Nanobody variants against a bacterial DNA base-flipping protein

The nanobody covers a helical surface of a bacterial DNA base-flipping protein, together with loops at both ends of that protein's chain. The site mixes aliphatic and aromatic side chains with polar and charged ones.

Target sequence: MDNHDSFPQRVYQIVAAIPEGYVTTYGEIAALAGSPRAARQVGGVLKRLPEGSRLPWHRVVNRQGVISLTGPDLQRQRQALLSEGVMVSGDGHIDMLRYRWRY

Starting nanobody: QVQLVETGGGLVQPGGSLRLSCTASGYSSGVLLTNWVRQAPGKGLEWLSGIIVFINRTYYVDSVKGRFTISRDNAKNTLYLQMNSLQPDDTAVYFCARSKTFSPSVESIAYWGQGTQVTVSS

A model of the two together, with the target as the first chain:
Amino acid sequence: MDNHDSFPQRVYQIVAAIPEGYVTTYGEIAALAGSPRAARQVGGVLKRLPEGSRLPWHRVVNRQGVISLTGPDLQRQRQALLSEGVMVSGDGHIDMLRYRWRY
Amino acid sequence: QVQLVETGGGLVQPGGSLRLSCTASGYSSGVLLTNWVRQAPGKGLEWLSGIIVFINRTYYVDSVKGRFTISRDNAKNTLYLQMNSLQPDDTAVYFCARSKTFSPSVESIAYWGQGTQVTVSS
């Protein structure tokens, strides 16, 4: 076990493990990273990812199961999820009972 | 790179208890779950229990719930399995294992220890 991992590094490792065809929430990632009240900070970490990152940040949604981006960014995330077999409404809603990451 | 060493195995009578330990040396990037797995004589690998690296969230296969307890000591870089109420069908080689996923399965394991023998016999 490597307890030297910073909070962003823990977030990266957890997000990298989200399987194709599933989603989770910023709050669940924060809880798994050991900081259960830090959902907003998870969002900040993912927002600061370098352009071209291969992390599947598109598999992360808010606690209501909604893509939190708007306009073209919403549609880009939606298309990525659709290509993985996750049904997403036109305005970014996901059936969390069906698609939430269960481990 | 990472080396996992199990200790604490041995011979115990039915109904007895043992505590297994697993010490890790070296670094293993991206590990999310640490696990105990066993292999009974002539049988396949059976995942038993896991604990998430960053938080104290534990998982057990139904057959060991209530009898086995997984824990860790981060200061000593040591994983434990407390085994109570042991029965002859718990006889197996027990492995410490690490996964890069949260999936509680043998298939998800990236790093294996050498194993320690546990024998439950009168």
């Amino acid at each position: 076990m490597d307890n030297h991992d910073s909070f962003p590094q823990r977030v990266y490792q957890i997000v990298a493990a989200i399987p194709e065809g599933y989603v989770t929430t910023y709050g669940e990632i924060a809880a798994l990273a050991g900081s259960p009240r830090a959902a907003r900070q998870v969002g900040g970490v993912l927002k600061r990812l370098p352009e071209g990152s291969r992390l599947p940040w598109h598999r992360v949604v808010n606690r209501q199961g909604v893509i939190s981006l708007t306009g073209p960014d919403l549609q880009r995330q939606r298309q990525a999820l659709l290509s993985e077999g996750v049904m997403v409404s036109g305005d970014g809603h996901i059936d969390m009972l069906r698609y939430r990451w269960r481990y | 790179q990472v080396q996992l060493v199990e200790t604490g195995g041995g011979l115990v009578q039915p109904g007895g208890s043992l505590r297994l330990s697993c010490t890790a040396s070296g670094y293993s990037s991206g590990v999310l779950l640490t696990n105990w797995v066993r292999q009974a004589p002539g049988k396949g690998l059976e995942w038993l229990s896991g604990i998430i690296v960053f938080i104290n969230r534990t998982y057990y296969v139904d057959s060991v719930k209530g009898r086995f307890t997984i824990s860790r000591d981060n200061a000593k870089n040591t994983l434990y399995l407390q085994m109570n109420s042991l029965q002859p069908d718990d006889t197996a080689v027990y492995f410490c294992a690490r996964s890069k996923t949260f999936s509680p399965s043998v298939e998800s394991i990236a790093y294996w220890g050498q194993g320690t023998q546990v024998t439950v016999s009168s």

All structures and binding effects described here are computed, and none is measured. Residues are numbered sequentially along each chain, without an antibody numbering scheme.

At the start, CDR1 residues Y27 and L32 rest on target D2 and Q13, respectively. In CDR2, F54 lies against target R10, I14 and A33, I55 meets target L32, and R57 reaches target E28 and Y103. In CDR3, F102 sits among target I14, L32, W101 and Y103, while R98 contacts target M1. Each round mutates the incumbent, the best design so far.

1. R to V at position 57, in CDR2, sharply decreases predicted affinity. The arginine forms a salt bridge with target E28 and a hydrogen bond to target Y103, and a short, nonpolar valine can supply neither. The variant has no reliable modelled pose, so the loss of charge and reach is an inferred cause. The starting design remains the incumbent.

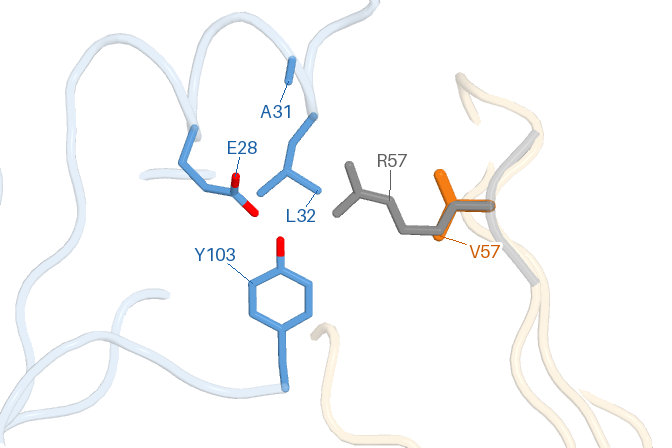
R to V at position 57, overlaid on the earlier pose, with the old side chain gray, the new one orange and target E28, A31, L32 and Y103 blue. Only one of the repeated predictions is pictured each time, with dashes for its possible hydrogen bonds; the description keeps to bonds found in a majority of the models.

2. Y to D at position 27 and F to P at position 54 are predicted to destabilize the complex greatly, and both are dropped. Binder Y27 lies against target D2, where an aspartate would bring like charges together. Proline removes the ring that covers target R10, I14 and A33, and it constrains the CDR2 backbone. Either mutation could explain why the variant cannot be placed with confidence.

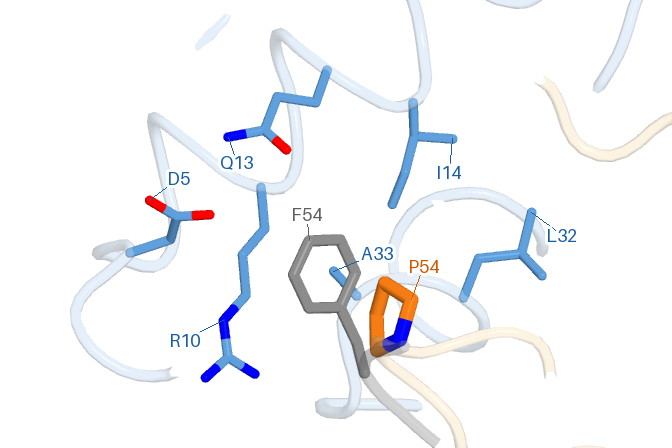
F to P at position 54, overlaid on the earlier pose near target R10, I14 and A33.

3. F to M at position 54, made alone, causes a large decrease in predicted affinity and is not kept. No dependable pose emerges. Methionine is hydrophobic but flexible, which suggests that the surface formed by target R10, I14 and A33 favors the broad, rigid face of a ring.

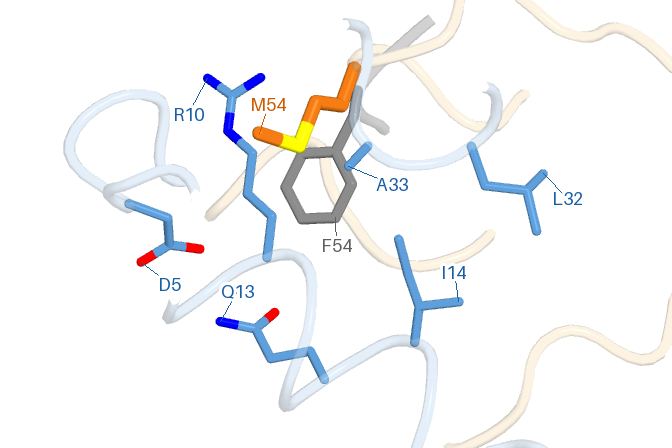
F to M at position 54, overlaid on the earlier pose beside target R10, I14 and A33.

4. L to M at position 33, R to K at position 57 and P to N at position 104 leave predicted affinity about the same, so the incumbent stays. Binder positions 33 and 104 make no persistent target contact before or after. Lysine loses the arginine's bonds to target E28 and Y103 at little apparent cost. Set against the valine of round 1, this suggests that a long, positive side chain matters more than those particular bonds.

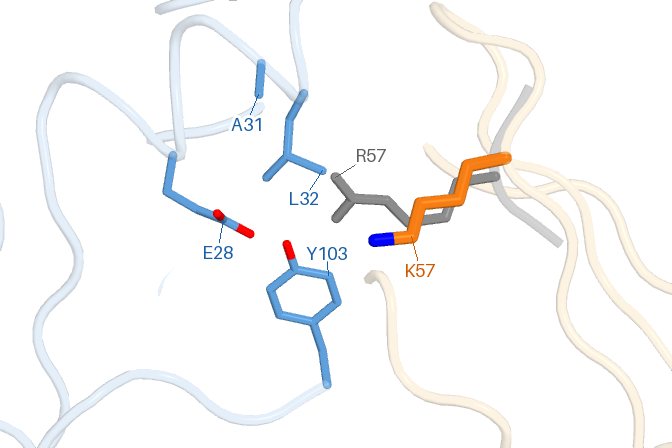
R to K at position 57, with target E28, A31, L32 and Y103.

5. With G to S at position 30, R to S at position 98 and F to H at position 102, predicted affinity decreases steeply. In the incumbent, G30 grazes target Q13, R98 rests on target M1, and F102 contacts target I14, L32, W101 and Y103. Histidine may be too polar for that hydrophobic group, but the pose is uncertain and the three effects cannot be separated. None is retained.

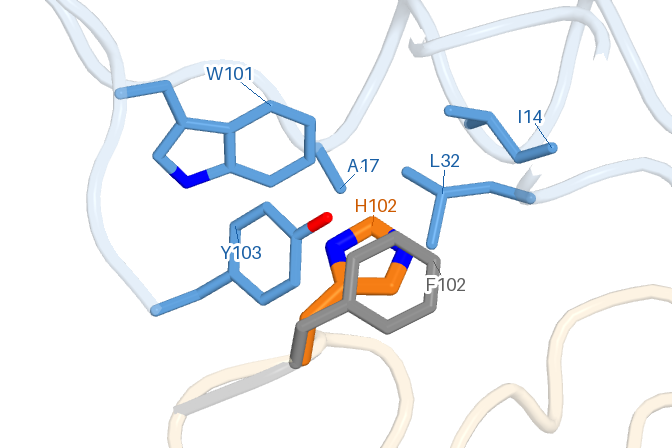
F to H at position 102, overlaid on the earlier pose among target I14, L32, W101 and Y103.

6. G to E at position 30, R to Y at position 98 and F to Y at position 102 are predicted to destabilize the complex severely and are discarded. The first two make the binder more negative near the target's acidic N-terminal loop, and the third adds a hydroxyl beside target I14, L32, W101 and Y103. Both are plausible penalties, though there is no trustworthy pose to distinguish them.

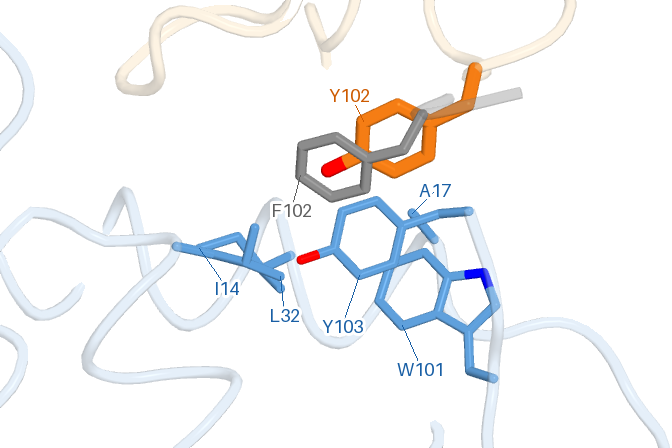
F to Y at position 102, with target I14, L32, W101 and Y103.

7. I to W at position 52, F to Q at position 54 and R to Q at position 98 greatly decrease predicted affinity, leaving the incumbent in place. The binding geometry is unresolved. Removing the ring at binder position 54 may be enough, as in round 3. Tryptophan could also crowd target L32, which the isoleucine only brushes, and glutamine at position 98 could weaken the contact with target M1.

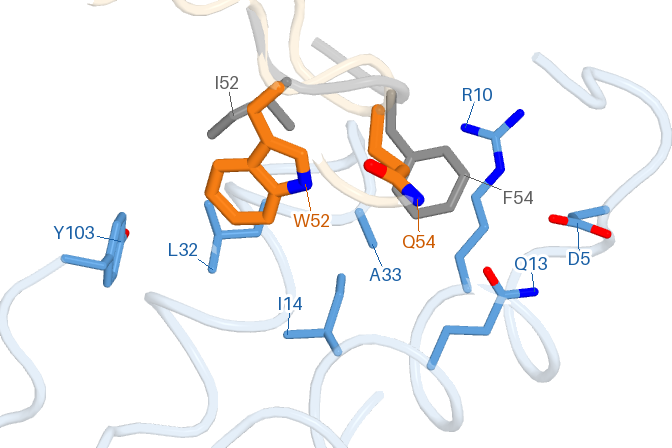
F to Q at position 54 and I to W at position 52, overlaid on the earlier pose near target R10, I14, L32 and A33.

8. Y to F at position 59, in CDR2, increases predicted affinity and gives a new incumbent. The tyrosine makes only marginal contact with target Y103, and the phenylalanine has no steady partner. Elsewhere, the backbone of binder G30 gains a hydrogen bond to target Q13, and binder L79 meets target M1. Local contacts do not explain the gain, which may reflect a small shift in how the nanobody sits.

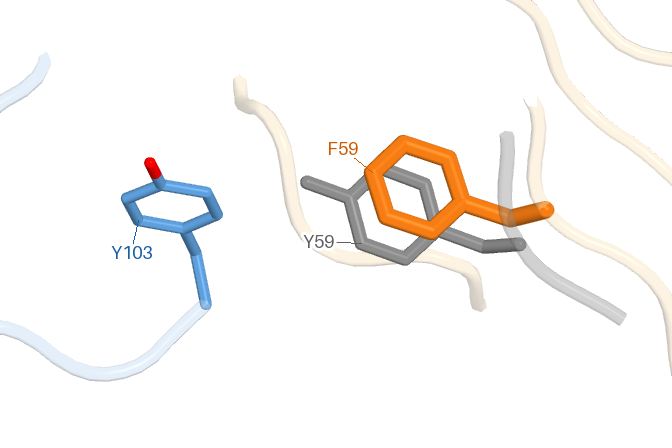
Y to F at position 59, beside target Y103.

9. T to M at position 34, in CDR1, is predicted to destabilize the complex strongly and is not carried forward. The threonine lies against target M1, and the variant has no well-defined pose. The longer methionine may crowd that contact or disturb the nanobody's own packing.

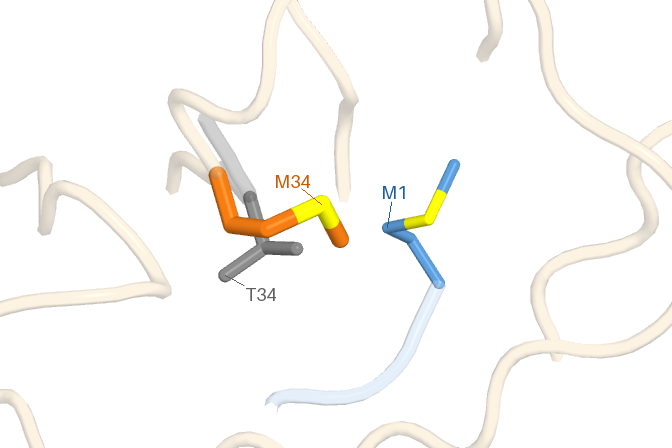
T to M at position 34, beside target M1.

10. After I to L at position 55, in CDR2, predicted affinity decreases sharply, so isoleucine stays. It rests on target L32, whereas the leucine variant cannot be positioned reliably. The two side chains have the same size and similar hydrophobicity, which points to isoleucine's branching next to the backbone as the useful feature.

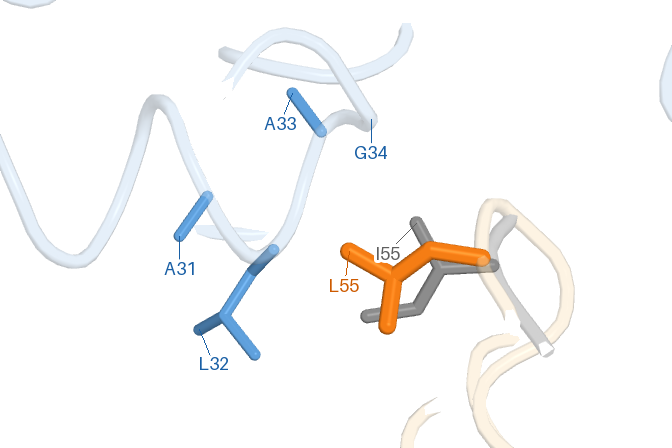
I to L at position 55, with target A31, L32, A33 and G34.

11. F to T at position 102 brings a large decrease in predicted affinity and is rejected. The phenylalanine spans target I14, L32, W101 and Y103. Threonine is probably too small and polar to cover this patch, although no credible pose is available to confirm it.

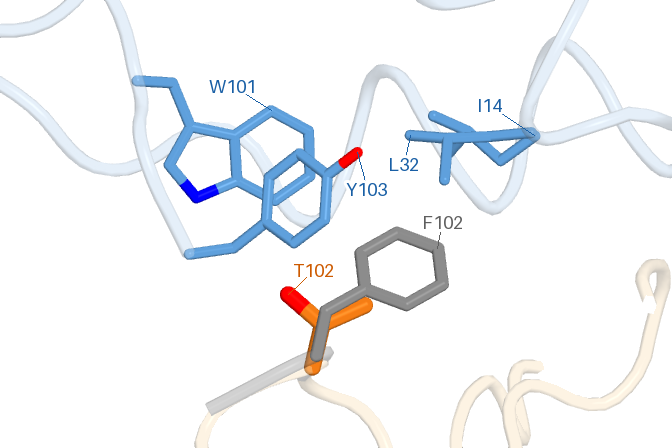
F to T at position 102, among target I14, L32, W101 and Y103.

12. I to A at position 52, R to S at position 57 and K to R at position 100 are predicted to destabilize the complex greatly, and the incumbent stands. Alanine loses a light contact with target L32, and serine loses the arginine's now marginal contacts with target E28, L32 and Y103. Binder position 100 skims target A17 either way. Both contacts gained in round 8 disappear, while binder V53 picks up target M1. The direct losses look small for such an effect, so the missing charge at position 57 may contribute.

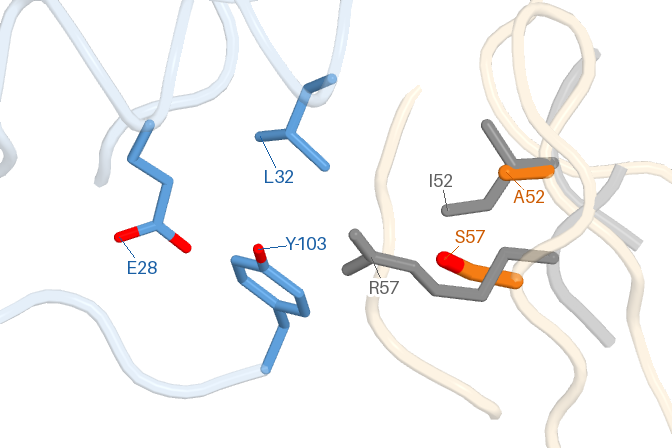
R to S at position 57 and I to A at position 52, with target E28, L32 and Y103.

13. I to L at position 52 and F to I at position 102 are together predicted to stabilize the complex, and both are adopted. Binder position 52 still only brushes target L32. Binder I102 keeps target L32, W101 and Y103 but gives up I14, and binder L79 leaves target M1. These contacts do not account for the gain, but they suggest that a sizeable nonpolar side chain can serve at position 102 without being aromatic.

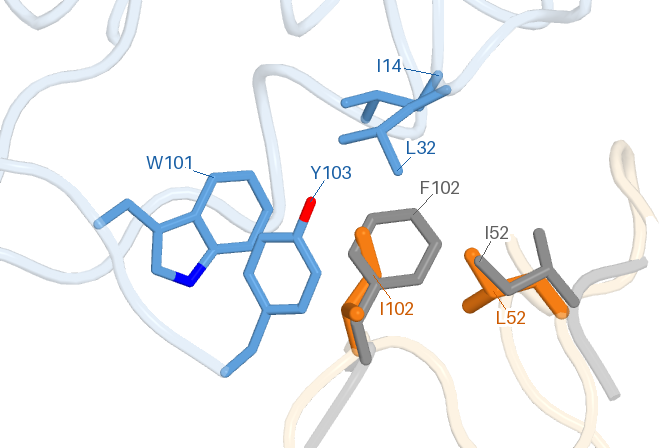
F to I at position 102 and I to L at position 52, with target I14, L32, W101 and Y103.

14. G to H at position 30, L to Q at position 32 and V to K at position 53 decrease predicted affinity steeply and are set aside. In the incumbent, the G30 backbone bonds to target Q13, binder L32 covers target Q13 and I14, and binder V53 grazes target D2. Glutamine may spoil the hydrophobic contact with target I14, but the pose is uncertain and no single mutation can be blamed.

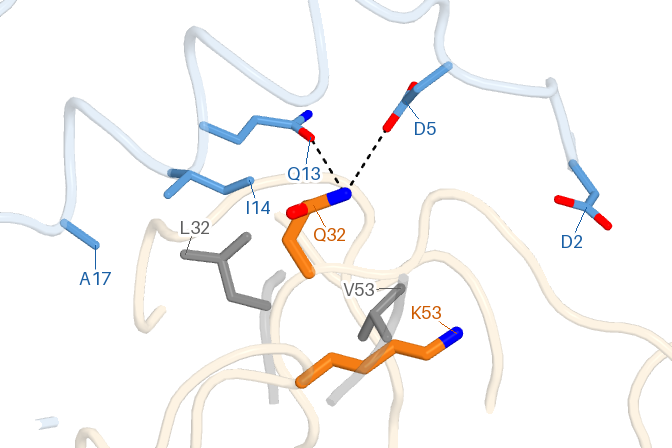
L to Q at position 32 and V to K at position 53, with target D2, Q13 and I14.

15. Combining I to L at position 55 with F to T at position 59 is predicted to be strongly destabilizing, and neither is kept. Binder I55 contacts target L32, and binder F59 by now lies against target Y103. The variant has no reliable pose. Because the leucine alone is costly in round 10, this result says little about the threonine.

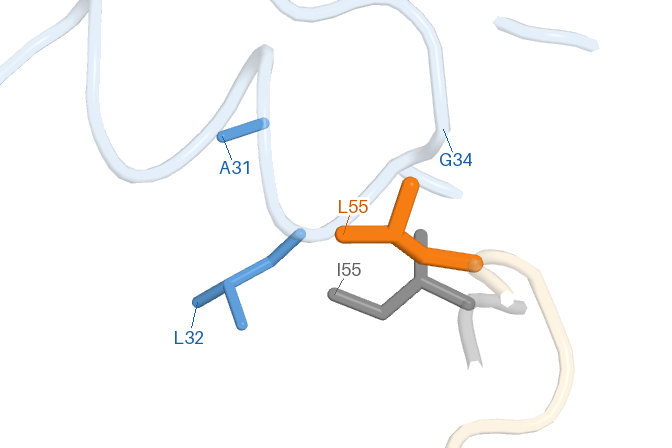
I to L at position 55, near target A31, L32 and G34.

16. With L to I at position 52, F to Y at position 54 and R to K at position 57, predicted affinity increases, and the variant becomes the incumbent. Binder Y54 keeps the ring's contacts with target R10, I14 and A33, adds packing against D5 and L32, and hydrogen bonds to D5 and Q13. Binder K57 rests on target Y103 without the arginine's hydrogen bond, and the restored I52 lightly touches target L32. The backbone bond from binder G30 to target Q13 is lost. Tyrosine shows the clearest new contacts, but its contribution is not isolated.

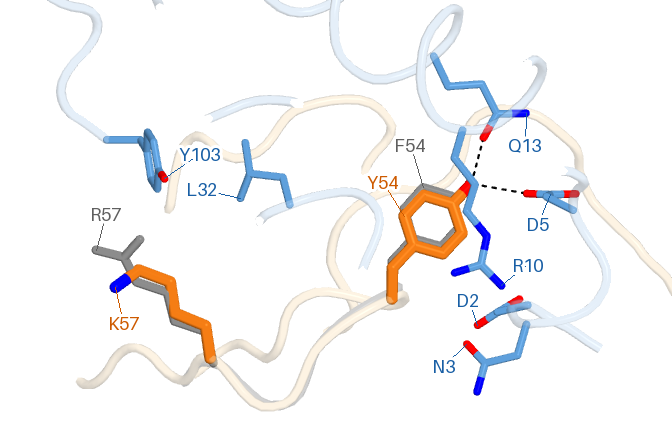
F to Y at position 54 and R to K at position 57, with target D5, R10, Q13, L32 and Y103.

17. G to F at position 30, in CDR1, is predicted to stabilize the complex and is carried forward. Where glycine scarcely reaches target Q13, phenylalanine lies against target N3, D5, R10, Q13 and I14, and its backbone hydrogen bonds to D5 and Q13. Nearby, binder Y27 meets target H4, and binder S28 bonds to the backbone of target D2 and H4. Binder L32 loses target Q13 and binder Y54 loses target D5, but the added CDR1 contacts appear to outweigh these losses.

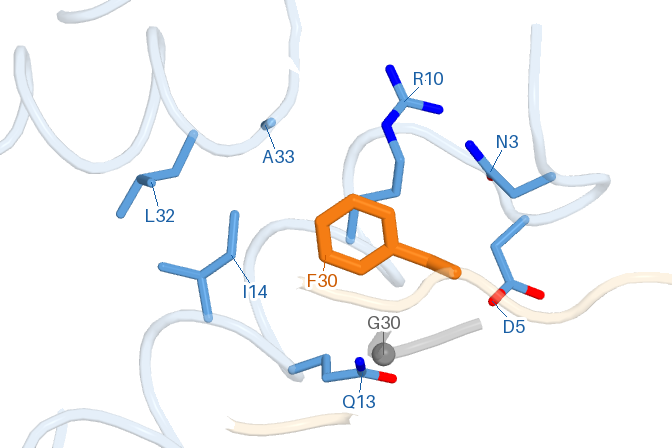
G to F at position 30, with the earlier binder overlaid on the variant's pose near target N3, D5, R10, Q13 and I14.

18. L to M at position 32, K to S at position 100 and T to M at position 101 greatly decrease predicted affinity, so the incumbent is unchanged. Binder L32 contacts target I14 and L32, binder K100 lies along target Q13, and binder T101 skims target A17. The mutations may loosen packing across these helices, but with no dependable pose the cause stays open.

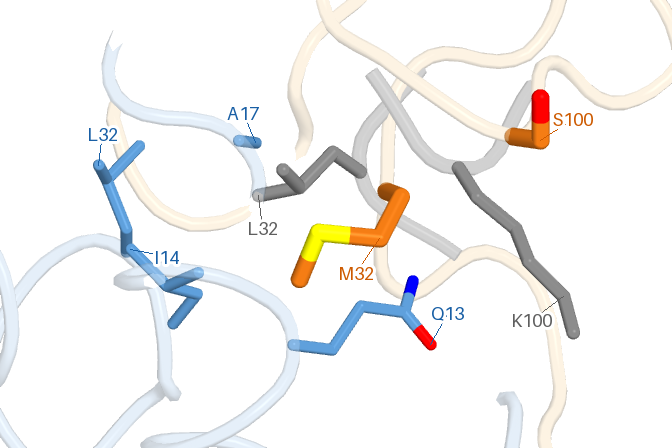
L to M at position 32 and K to S at position 100, overlaid on the earlier pose near target Q13, I14, A17 and L32.

The best design is the variant from round 17, whose predicted affinity is far higher than that of the start. It differs from the start in carrying F30, Y54, K57, F59 and I102, and its interface is modelled with confidence.

Final nanobody: QVQLVETGGGLVQPGGSLRLSCTASGYSSFVLLTNWVRQAPGKGLEWLSGIIVYINKTFYVDSVKGRFTISRDNAKNTLYLQMNSLQPDDTAVYFCARSKTISPSVESIAYWGQGTQVTVSS

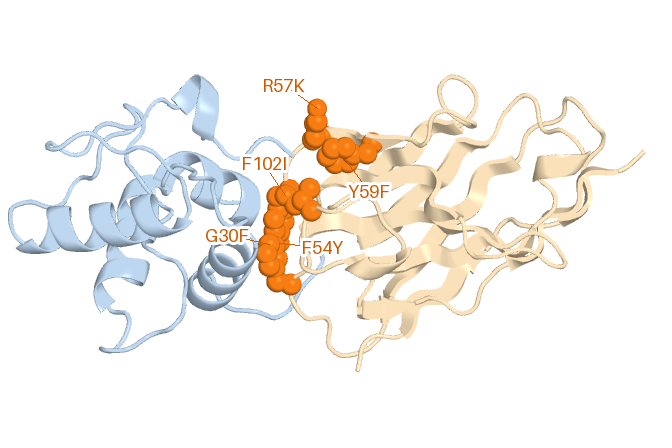
The whole final complex, with the target pale blue, the binder pale orange and the side chains that differ from the start as orange spheres.

Against this target, the predictions favor aromatic side chains at binder positions 30 and 54. In the final model, F30 covers target R10, Q13 and I14 and the adjoining loop, while Y54 lies against target M1, L32, A33 and G34 and hydrogen bonds to N3. The patch formed by target L32, W101 and Y103 favors nonpolar partners, supplied by binder L32, I52, I55, F59 and I102. Polar contacts hold the target's N-terminal loop: binder R72 and R98 form salt bridges with target D2, binder S28 bonds to target D2 and H4, and binder Y27 bonds to target D5. Binder position 57 appears to prefer a long, positive side chain, either arginine or lysine.

The clearest things to avoid in the binder, each predicted to be costly on its own, are methionine at position 34 or 54, leucine at 55, valine at 57 and threonine at 102. Other nonaromatic residues at 54, polar rings at 102 and replacements of binder L32 or R98 are disfavored with less certainty, since they appear only alongside other mutations.